The binder is a 63-residue minibinder whose three helices cover a broad patch of an RNA-binding S4 domain-containing protein from Bacteroidota. The structures and the verdicts on binding below all come from computation; nothing here was measured in a laboratory.

Target sequence: MNTFQDKFRVDKWLWCVRIFKTRSIATQACEQGKILLNDQPAKASRVVRENDIVSFRRQGLTRKYKVLALPKSRIGAKLLPDYMTELTDPAELEAYFARTKRVTIFRDPGTGRPTKRERRALDDFLDDI

Starting binder sequence: QNINLFEVVEYYRQYADPKRFREVLEKIKRYVLSNEDFDDDHFDLYFYIELLLKKLDEEEANQ

Predicted starting complex, target first:
């Protein structure tokens, strides 16, 4: 159908923008029905176009991304903003990060405020990077 | 002495004024995007930082 379709399968796009580490994993996710394109399950060979919405579940959260562009190959992290934008609800993202990313936080007992030593360590880290 | 970058973001989110928080977010974003070992946690953190920066922009626009 589309004469330009040979380069922009949805499984390739998922791999190119680093949602999956390998093309094979991306293909498997599509074939297992885990990838939605415009709210419909998408086969690995389904063609993706600019402005499509790709969604998938990860650790109990449905993540949604708008396709901004179609890369020629797997891109470096600095280029991610040129190819996709996050559409997932901000409140759901915050809850997702709170429950899935282990946060070992420096707290004074009963206050929740980090100690002076903890604050210094964070400031030193920021100065080094 | 490992630093959890999500903890850093949450600390400054809770305790820094908005101008300082923005500075921290921009610095961590640059650090994450320059990392040669970019992984799934870096991916998630980058988009979380973008979300937070947009919220800061919206708060300023409502001034």
């Amino acid at each position: 159908m589309n004469t330009f379709q040979d380069k922009f399968r949805v499984d390739k796009w998922l791999w190119c923008v680093r949602i999956f580490k390998t093309r094979s994993i991306a293909t498997q996710a599509c074939e297992q029905g885990k990838i939605l394109l415009n709210d419909q399950p998408a086969k690995a060979s389904r063609v993706v176009r600019e402005n499509d919405i790709v969604s998938f579940r990860r650790q109990g959260l449905t993540r949604k991304y708008k396709v901004l562009a179609l890369p020629k190959s797997r891109i470096g992290a600095k280029l991610l903003p040129d190819y996709m934008t996050e559409l997932t609800d901000p409140a759901e993202l915050e809850a997702y990060f709170a429950r899935t990313k282990r946060v070992t936080i420096f707290r004074d007992p009963g206050t929740g405020r980090p100690t002076k030593r903890e604050r210094r360590a964070l400031d030193d880290f920021l100065d080094d990077i | 002495q490992n630093i959890n970058l999500f903890e850093v973001v949450e600390y400054y989110r809770q305790y820094a004024d908005p101008k300082r928080f923005r500075e921290v977010l921009e610095k961590i974003k640059r650090y994450v995007l320059s990392n040669e070992d970019f992984d799934d946690d870096h991916f998630d953190l980058y988009f979380y930082i973008e979300l937070l920066l947009k919220k800061l922009d919206e708060e300023e626009a409502n001034q």

The covered surface has several characters. The target's Leu122, Phe125 and Leu126 form a greasy helical face for binder helices 1 and 2. Its loop from Arg102 to Pro114 offers exposed backbone and positive charge. Ala77, Lys78 and Leu80 meet the end of helix 2 and the loop after it. Helix 3 crosses a mixed region: Arg63, Tyr65 and Met84 on one side, Leu93, Phe97 and Lys101 on the other. Each round compares its replacements with the current lead, which at first is the starting binder.

## Round 1: positions 5, 13 and 46

L5F and R13K alter helix 1, while Y46R alters helix 3. How does the trio compare with the starting binder?

Result: The trio is predicted to impair binding, so the current lead stays. Phe5 still meets the target's Phe125, Lys13 keeps the salt bridge to Glu94, and Arg46 still lies against Pro81, as Tyr46 did. Leu51 loses Leu93. With the direct contacts largely preserved, they do not explain the drop, and no single replacement can be blamed.

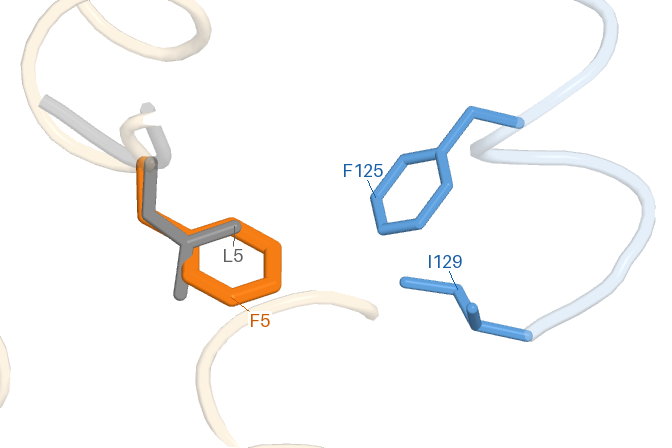
L5F in close-up, with the old side chain gray, the new one orange and the target's Phe125 and Ile129 blue. Each close-up shows one of several predicted models, with close polar atoms joined by dashes; the description keeps to bonds found in a majority of the models.

## Round 2: positions 40, 43 and 46

All three replacements fall in helix 3: D40E, F43N and Y46Q. What happens when two aromatic residues become polar amides and an acid grows longer?

Result: Predicted to be neutral; the lead is unchanged. Phe43 had rested on the target's Arg18, Ile19, Tyr65, Leu80 and Met84, whereas Asn43 hydrogen-bonds to Arg63. Glu40 gains contact with Phe56, and Gln46 loses Tyr46's contact with Pro81. Asp44 also gives up its salt bridge to Lys101. New polar contacts may offset the lost greasy ones, though the set cannot be separated.

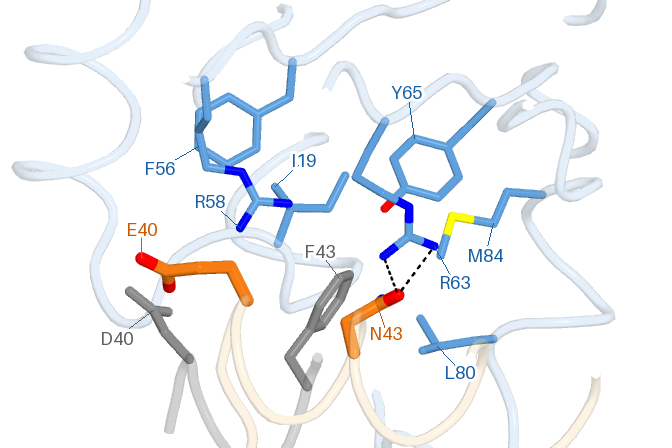
F43N and D40E in close-up, with the target's Ile19, Phe56, Arg58, Arg63, Tyr65, Leu80 and Met84.

## Round 3: position 54

K54S, near the end of helix 3, swaps a long positive side chain for a short polar one. Does it matter?

Result: This one is predicted to be neutral, and the lead stays put. Neither Lys54 nor Ser54 holds a steady contact with the target, which probably accounts for the lack of effect.

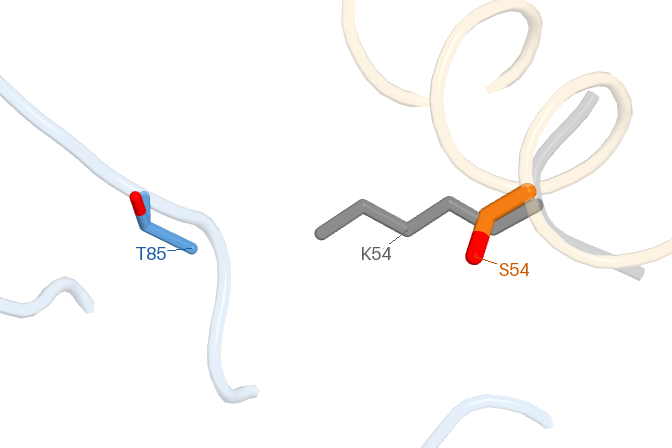
K54S in close-up, with the target's Thr85.

## Round 4: position 47

F47T, in the middle of helix 3, replaces a large aromatic ring with a small side chain carrying a hydroxyl. Is that a loss or a gain?

Result: It is predicted to improve binding by a large margin, and the binder with Thr47 becomes the current lead. Phe47 had covered the target's Tyr65, Met84 and Glu86. Thr47 instead hydrogen-bonds to Arg63 and rests against Leu93 and Phe97. A small, partly polar residue may suit this mixed spot better than a bulky ring. The gain comes despite the loss of Arg13's salt bridge to Glu94.

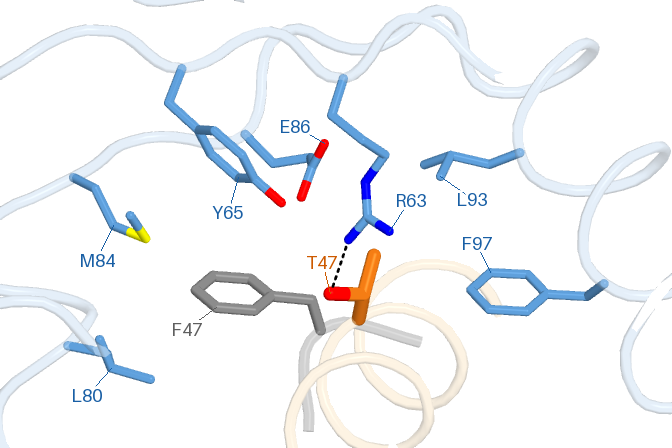
F47T in close-up, with the target's Arg63, Tyr65, Leu80, Met84, Glu86, Leu93 and Phe97.

## Round 5: positions 2, 44 and 54

N2P changes the leading loop, while D44E and K54R change helix 3, each keeping its charge. Do they add anything to the lead?

Result: Together they are predicted to be beneficial, and all three carry forward. Glu44 keeps Asp44's salt bridge to the target's Arg63 and its hydrogen bond to Tyr96, but loses Lys101 and Phe97. Arg54 grazes Pro90, Leu51 regains Leu93, and residue 2 has no steady contact before or after. These contacts do not clearly explain the gain, and its source among the three is unknown.

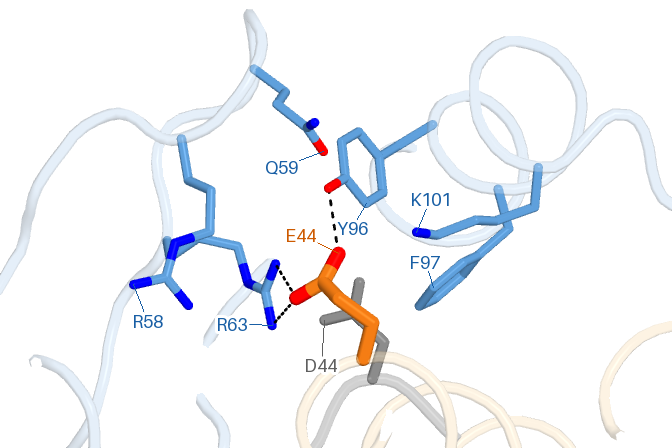
D44E in close-up, with the target's Arg58, Gln59, Arg63, Tyr96, Phe97 and Lys101.

## Round 6: positions 15, 33 and 46

Y15D sits at the end of helix 1, L33K in helix 2 and Y46F in helix 3. Can the lead absorb two new charges and a lost hydroxyl?

Result: The combination is predicted to be strongly deleterious, and the lead is kept. Tyr15 had touched the target's Arg113 and Pro114 and hydrogen-bonded to the backbone of Gly112; Asp15 has only a salt bridge to Arg119. Lys33 trades Leu33's contact with Ala77 and Lys78 for a hydrogen bond to Lys78's backbone. Phe46 moves from Leu80 to Pro81. The whole binder shifts, perhaps because charge replaces nonpolar surface, but the blame cannot be divided.

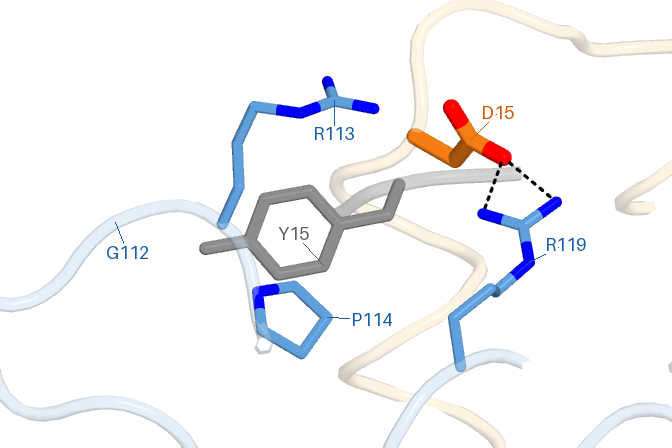
Y15D in close-up, with the target's Gly112, Arg113, Pro114 and Arg119.

## Round 7: positions 3, 41 and 50

I3P lies in the leading loop; D41Y and E50N lie in helix 3. What follows from removing two acids and stiffening the loop?

Result: Binding is predicted to be about the same, so nothing carries forward. Pro3 still covers the target's Phe125 as Ile3 did, and position 50 has no steady contact either way. Tyr41 does lose Asp41's salt bridge to Lys101. That bridge may contribute little, as charge pairs near water often do.

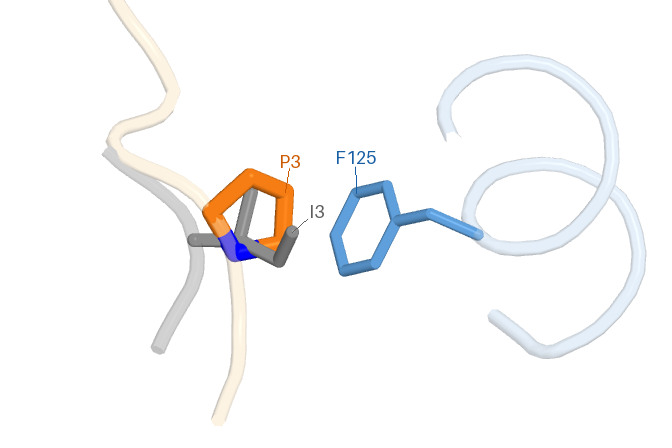
I3P in close-up, with the target's Phe125.

## Round 8: positions 3, 28 and 41

I3P and D41Y appear again, now beside I28L in helix 2. Does the new company change the verdict?

Result: No shift is expected: the set is predicted to be neutral, and the lead remains. Leu28 keeps Ile28's contact with the target's Leu126, as two nonpolar side chains of similar size plausibly would. Pro3 stays on Phe125, while the salt bridge from Asp41 to Lys101 is again lost.

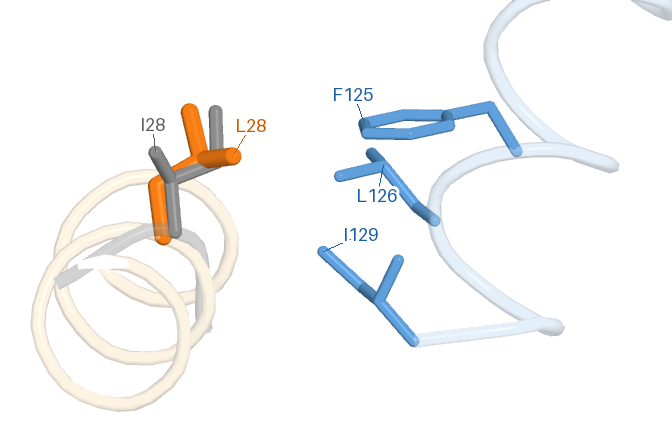
I28L in close-up, with the target's Phe125, Leu126 and Ile129.

## Round 9: positions 17, 28 and 41

D17S, in the loop after helix 1, joins I28L and D41Y. Is the binder sensitive here?

Result: Apparently not; the trio is predicted to be neutral and is not adopted. Residue 17 has no steady contact as Asp or Ser, and Leu28 again covers Leu126. Tyr12 gains a hydrogen bond to the backbone of the target's Asp123, while Val8 loses Leu122 and residue 41 loses Lys101. These small exchanges may simply balance.

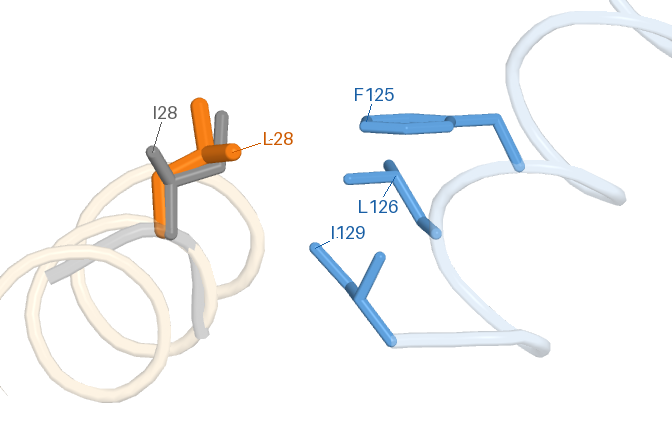
I28L in close-up in this round's binder, with the target's Phe125, Leu126 and Ile129.

## Round 10: positions 7, 10 and 44

E7Q and E10N turn two helix 1 acids into neutral amides, and E44D restores the shorter acid in helix 3. What does the trio do?

Result: It is predicted to improve binding, and all three replacements enter the current lead. Glu7 had no steady contact in the previous lead; Gln7 hydrogen-bonds to the backbone of the target's Lys101 and Arg102. Asn10 settles more firmly on Val103. Asp44 keeps Arg63 and Tyr96 and adds Phe97. Nearby, Arg13 and Gln14 hydrogen-bond to the backbone of Ile105 and Phe106. Neutral amides may suit this exposed backbone, but the shares of the three are not resolved.

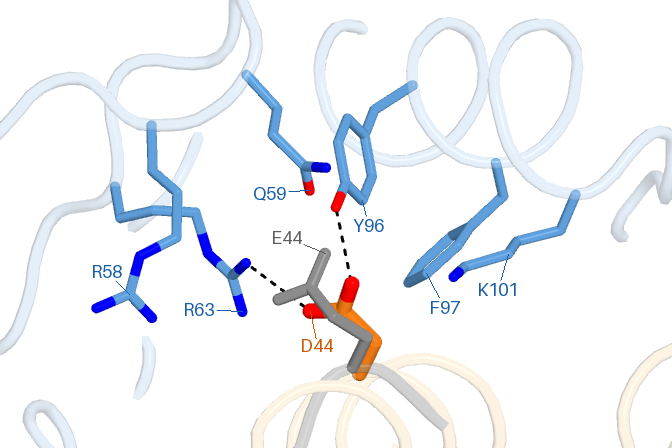
E44D in close-up, with the target's Arg58, Gln59, Arg63, Tyr96, Phe97 and Lys101.

## Round 11: positions 6, 15 and 55

F6W and Y15H exchange aromatic residues in helix 1, and K55L removes a charge from helix 3. Are these fair substitutes?

Result: As a set they are predicted to be strongly deleterious, and the lead holds. Trp6 retains Phe6's contacts with the target's Phe97, Lys101 and Val103. His15 only brushes Arg107 and Pro114, where Tyr15 had covered Arg113, Pro114 and Arg119. Leu55 loses Phe106. The smaller, more polar His ring may cover this region less well, though the three effects remain tangled.

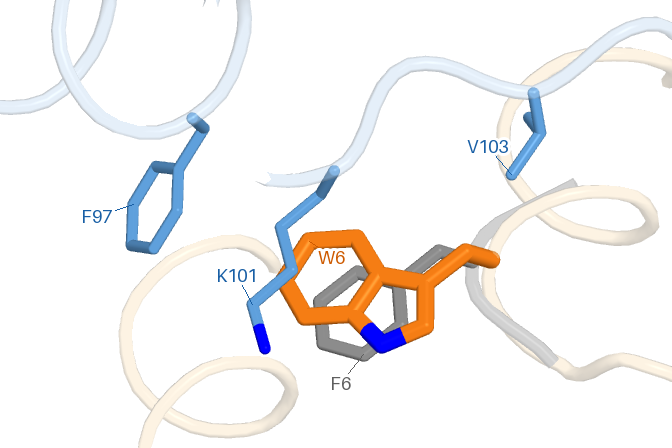
F6W in close-up, with the target's Phe97, Lys101 and Val103.

## Round 12: positions 3, 6 and 33

I3V trims the leading loop, F6H makes a helix 1 ring more polar, and L33E puts an acid in helix 2. How does the lead respond?

Result: The prediction is a large loss of binding, and the lead is retained. Val3 gives up the target's Phe125. His6 keeps Lys101 but loses Phe97 and Val103, while Glu33 still touches Ala77 and Lys78. Less nonpolar cover may be part of the cause; this round cannot say which replacement matters most.

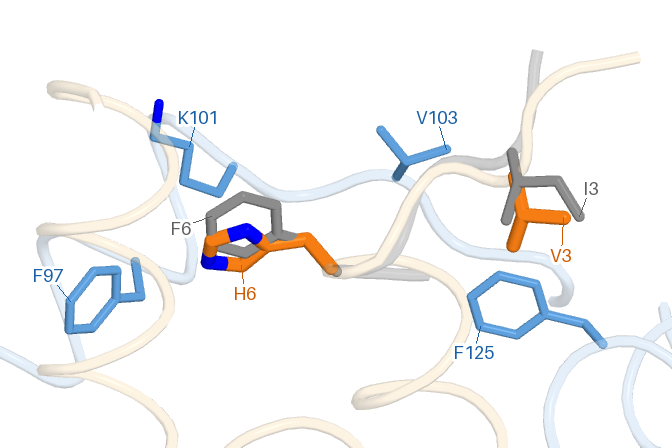
F6H and I3V in close-up, with the target's Phe97, Lys101, Val103 and Phe125.

## Round 13: positions 12, 13 and 48

Y12W and R13M change helix 1, and Y48I changes helix 3. Can greasy side chains stand in for ones with polar groups?

Result: The trio is predicted to impair binding severely, leaving the lead in place. Trp12 keeps the target's Leu126 but loses Leu122 and the hydrogen bonds to Asp123. Met13 loses Arg13's bond to the backbone of Ile105. Ile48 touches Leu93 and Phe97 but gives up Val103, Ile105 and a hydrogen bond to Thr104's backbone. The binder shifts as well. Lost polar pairing is a plausible reason, shared among the three.

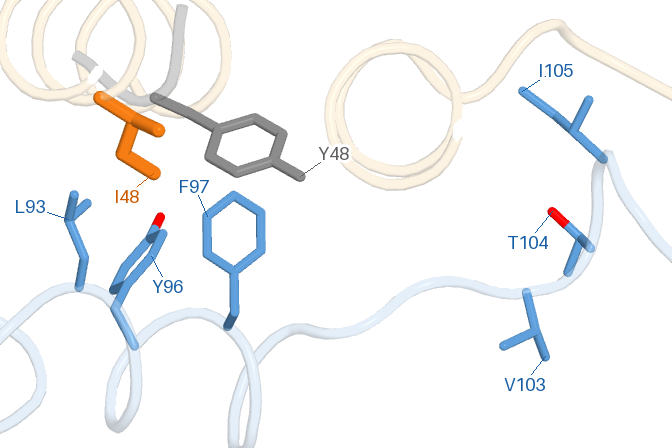
Y48I in close-up, with the target's Leu93, Tyr96, Phe97, Val103, Thr104 and Ile105.

## Round 14: positions 8, 16 and 48

V8Y enlarges a helix 1 residue, A16W fills the following loop, and Y48W keeps an aromatic ring in helix 3. Is there room for more bulk?

Result: The group is predicted to be strongly deleterious, and the lead does not change. Tyr8 keeps Leu122 and gains a hydrogen bond to the backbone of the target's Glu118. Trp16 has no steady contact, and the bond from residue 16's backbone to Arg107 disappears. Trp48 keeps Phe97 but loses Val103, Ile105 and both kinds of contact with Thr104. At position 48 an aromatic ring without Tyr's hydroxyl may not be enough, but the round does not isolate it.

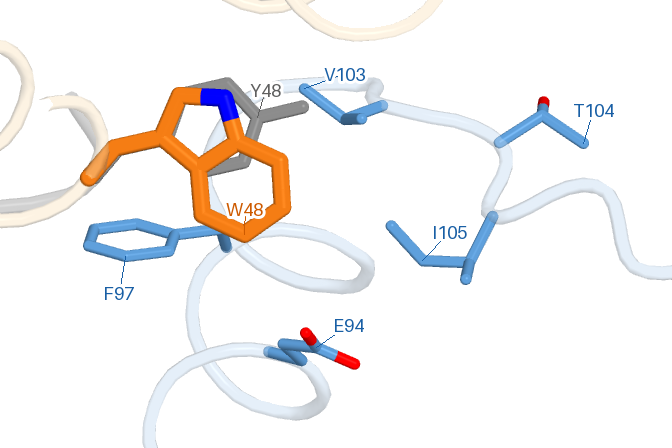
Y48W in close-up, with the target's Glu94, Phe97, Val103, Thr104 and Ile105.

## Round 15: position 33

L33E now stands alone, near the end of helix 2. What does the acid do by itself?

Result: It is predicted to be deleterious, so Leu33 stays in the lead. Glu33 still reaches the target's Ala77 and Lys78, yet Gln7 and Arg13 lose hydrogen bonds to the loop backbone. A charged side chain probably suits nonpolar Ala77 less well than Leu, even with Lys78 close by.

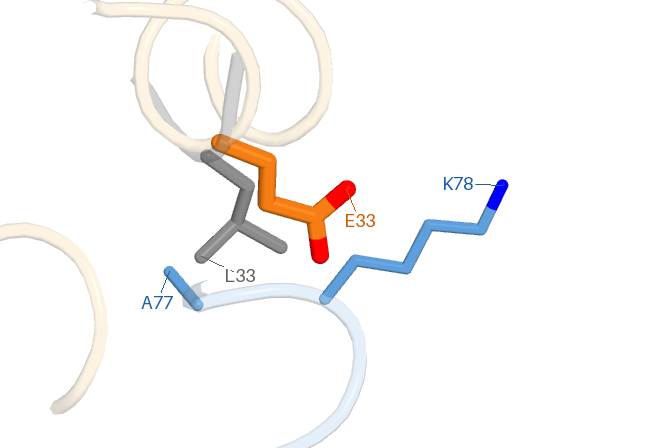
L33E in close-up, with the target's Ala77 and Lys78.

## Round 16: position 43

F43L, in helix 3, swaps an aromatic ring for a smaller greasy side chain. Is the ring needed?

Result: Evidently not in the model: the replacement is predicted to be neutral, and Phe43 is kept. Leu43 makes only light contact with the target's Arg58, Arg63, Tyr65 and Met84, and loses Arg18, Ile19 and Leu80. Asp44 gains a salt bridge to Lys101 and Thr47 a hydrogen bond to Glu86, which may compensate.

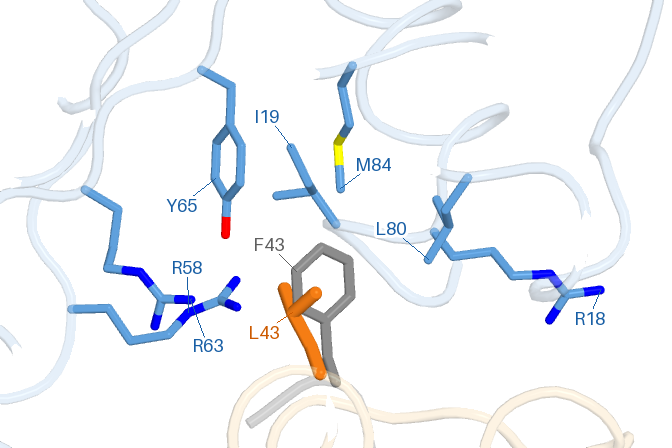
F43L in close-up, with the target's Arg18, Ile19, Arg58, Arg63, Tyr65, Leu80 and Met84.

## Round 17: positions 34, 43 and 47

S34H lies in helix 2, with F43N and T47A in helix 3. What happens when the hydroxyl at position 47 goes too?

Result: The trio is predicted to be strongly deleterious, and the lead stands. His34 gains Lys78, and Asn43 hydrogen-bonds to the target's Arg63 and Tyr65. Ala47 loses Thr47's hydrogen bond to Arg63 and only grazes Leu93 and Phe97. Losing that polar group may hurt, but the replacements were made together.

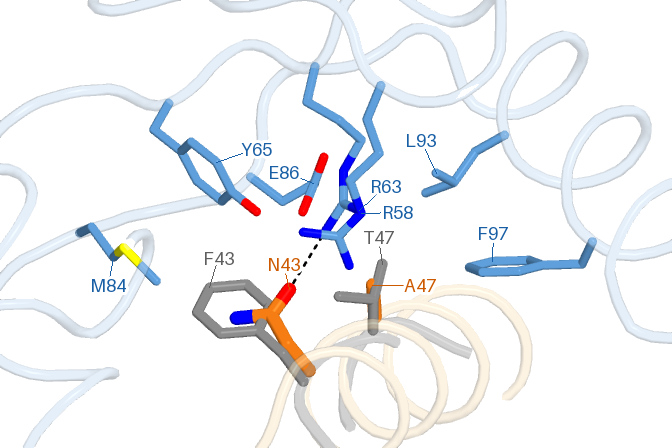
F43N and T47A in close-up, with the target's Arg58, Arg63, Tyr65, Met84, Glu86, Leu93 and Phe97.

## What this target wants

The best design overall is the lead from Round 10. It differs from the starting binder by N2P, E7Q, E10N, F47T and K54R, and is predicted to bind far better.

Final binder sequence: QPINLFQVVNYYRQYADPKRFREVLEKIKRYVLSNEDFDDDHFDLYTYIELLLRKLDEEEANQ

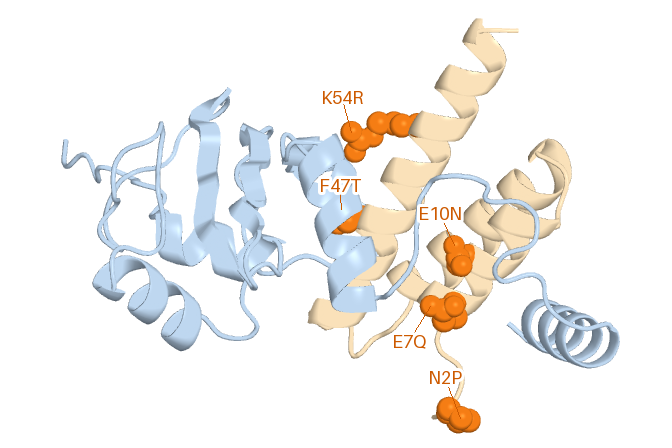
The whole final complex, with the target pale blue, the binder pale orange and the side chains that differ from the start shown as orange spheres.

The clearest predicted preference is at position 47, where Thr beats Phe by a wide margin: the spot beside the target's Arg63, Leu93 and Phe97 favors a small side chain with a hydroxyl. Position 33 favors nonpolar Leu against Ala77 and Lys78; Glu is predicted to be worse alone, and Lys appears only within a poor set.

Other lessons are less certain because replacements came together. Along the target's 101–106 loop, the predictions favor neutral Gln7 and Asn10, with Arg13, Gln14 and Tyr48 adding hydrogen bonds to its backbone. Tyr12, Tyr15 and Tyr48 look worth keeping, since every set that changed one of them is predicted to be far worse. Phe6 deserves similar caution. An acid at position 44 pairs with Arg63, and both Asp and Glu appear in improved sets.

Some positions are forgiving. Leu does as well as Phe at 43, Ser matches Lys at 54, and the sets containing I3P, I28L or D41Y are predicted to be neutral. What the predictions advise against is charge at position 33, bulk at position 47, and trading the helix 1 and helix 3 tyrosines for residues that cannot keep both their nonpolar and their polar contacts.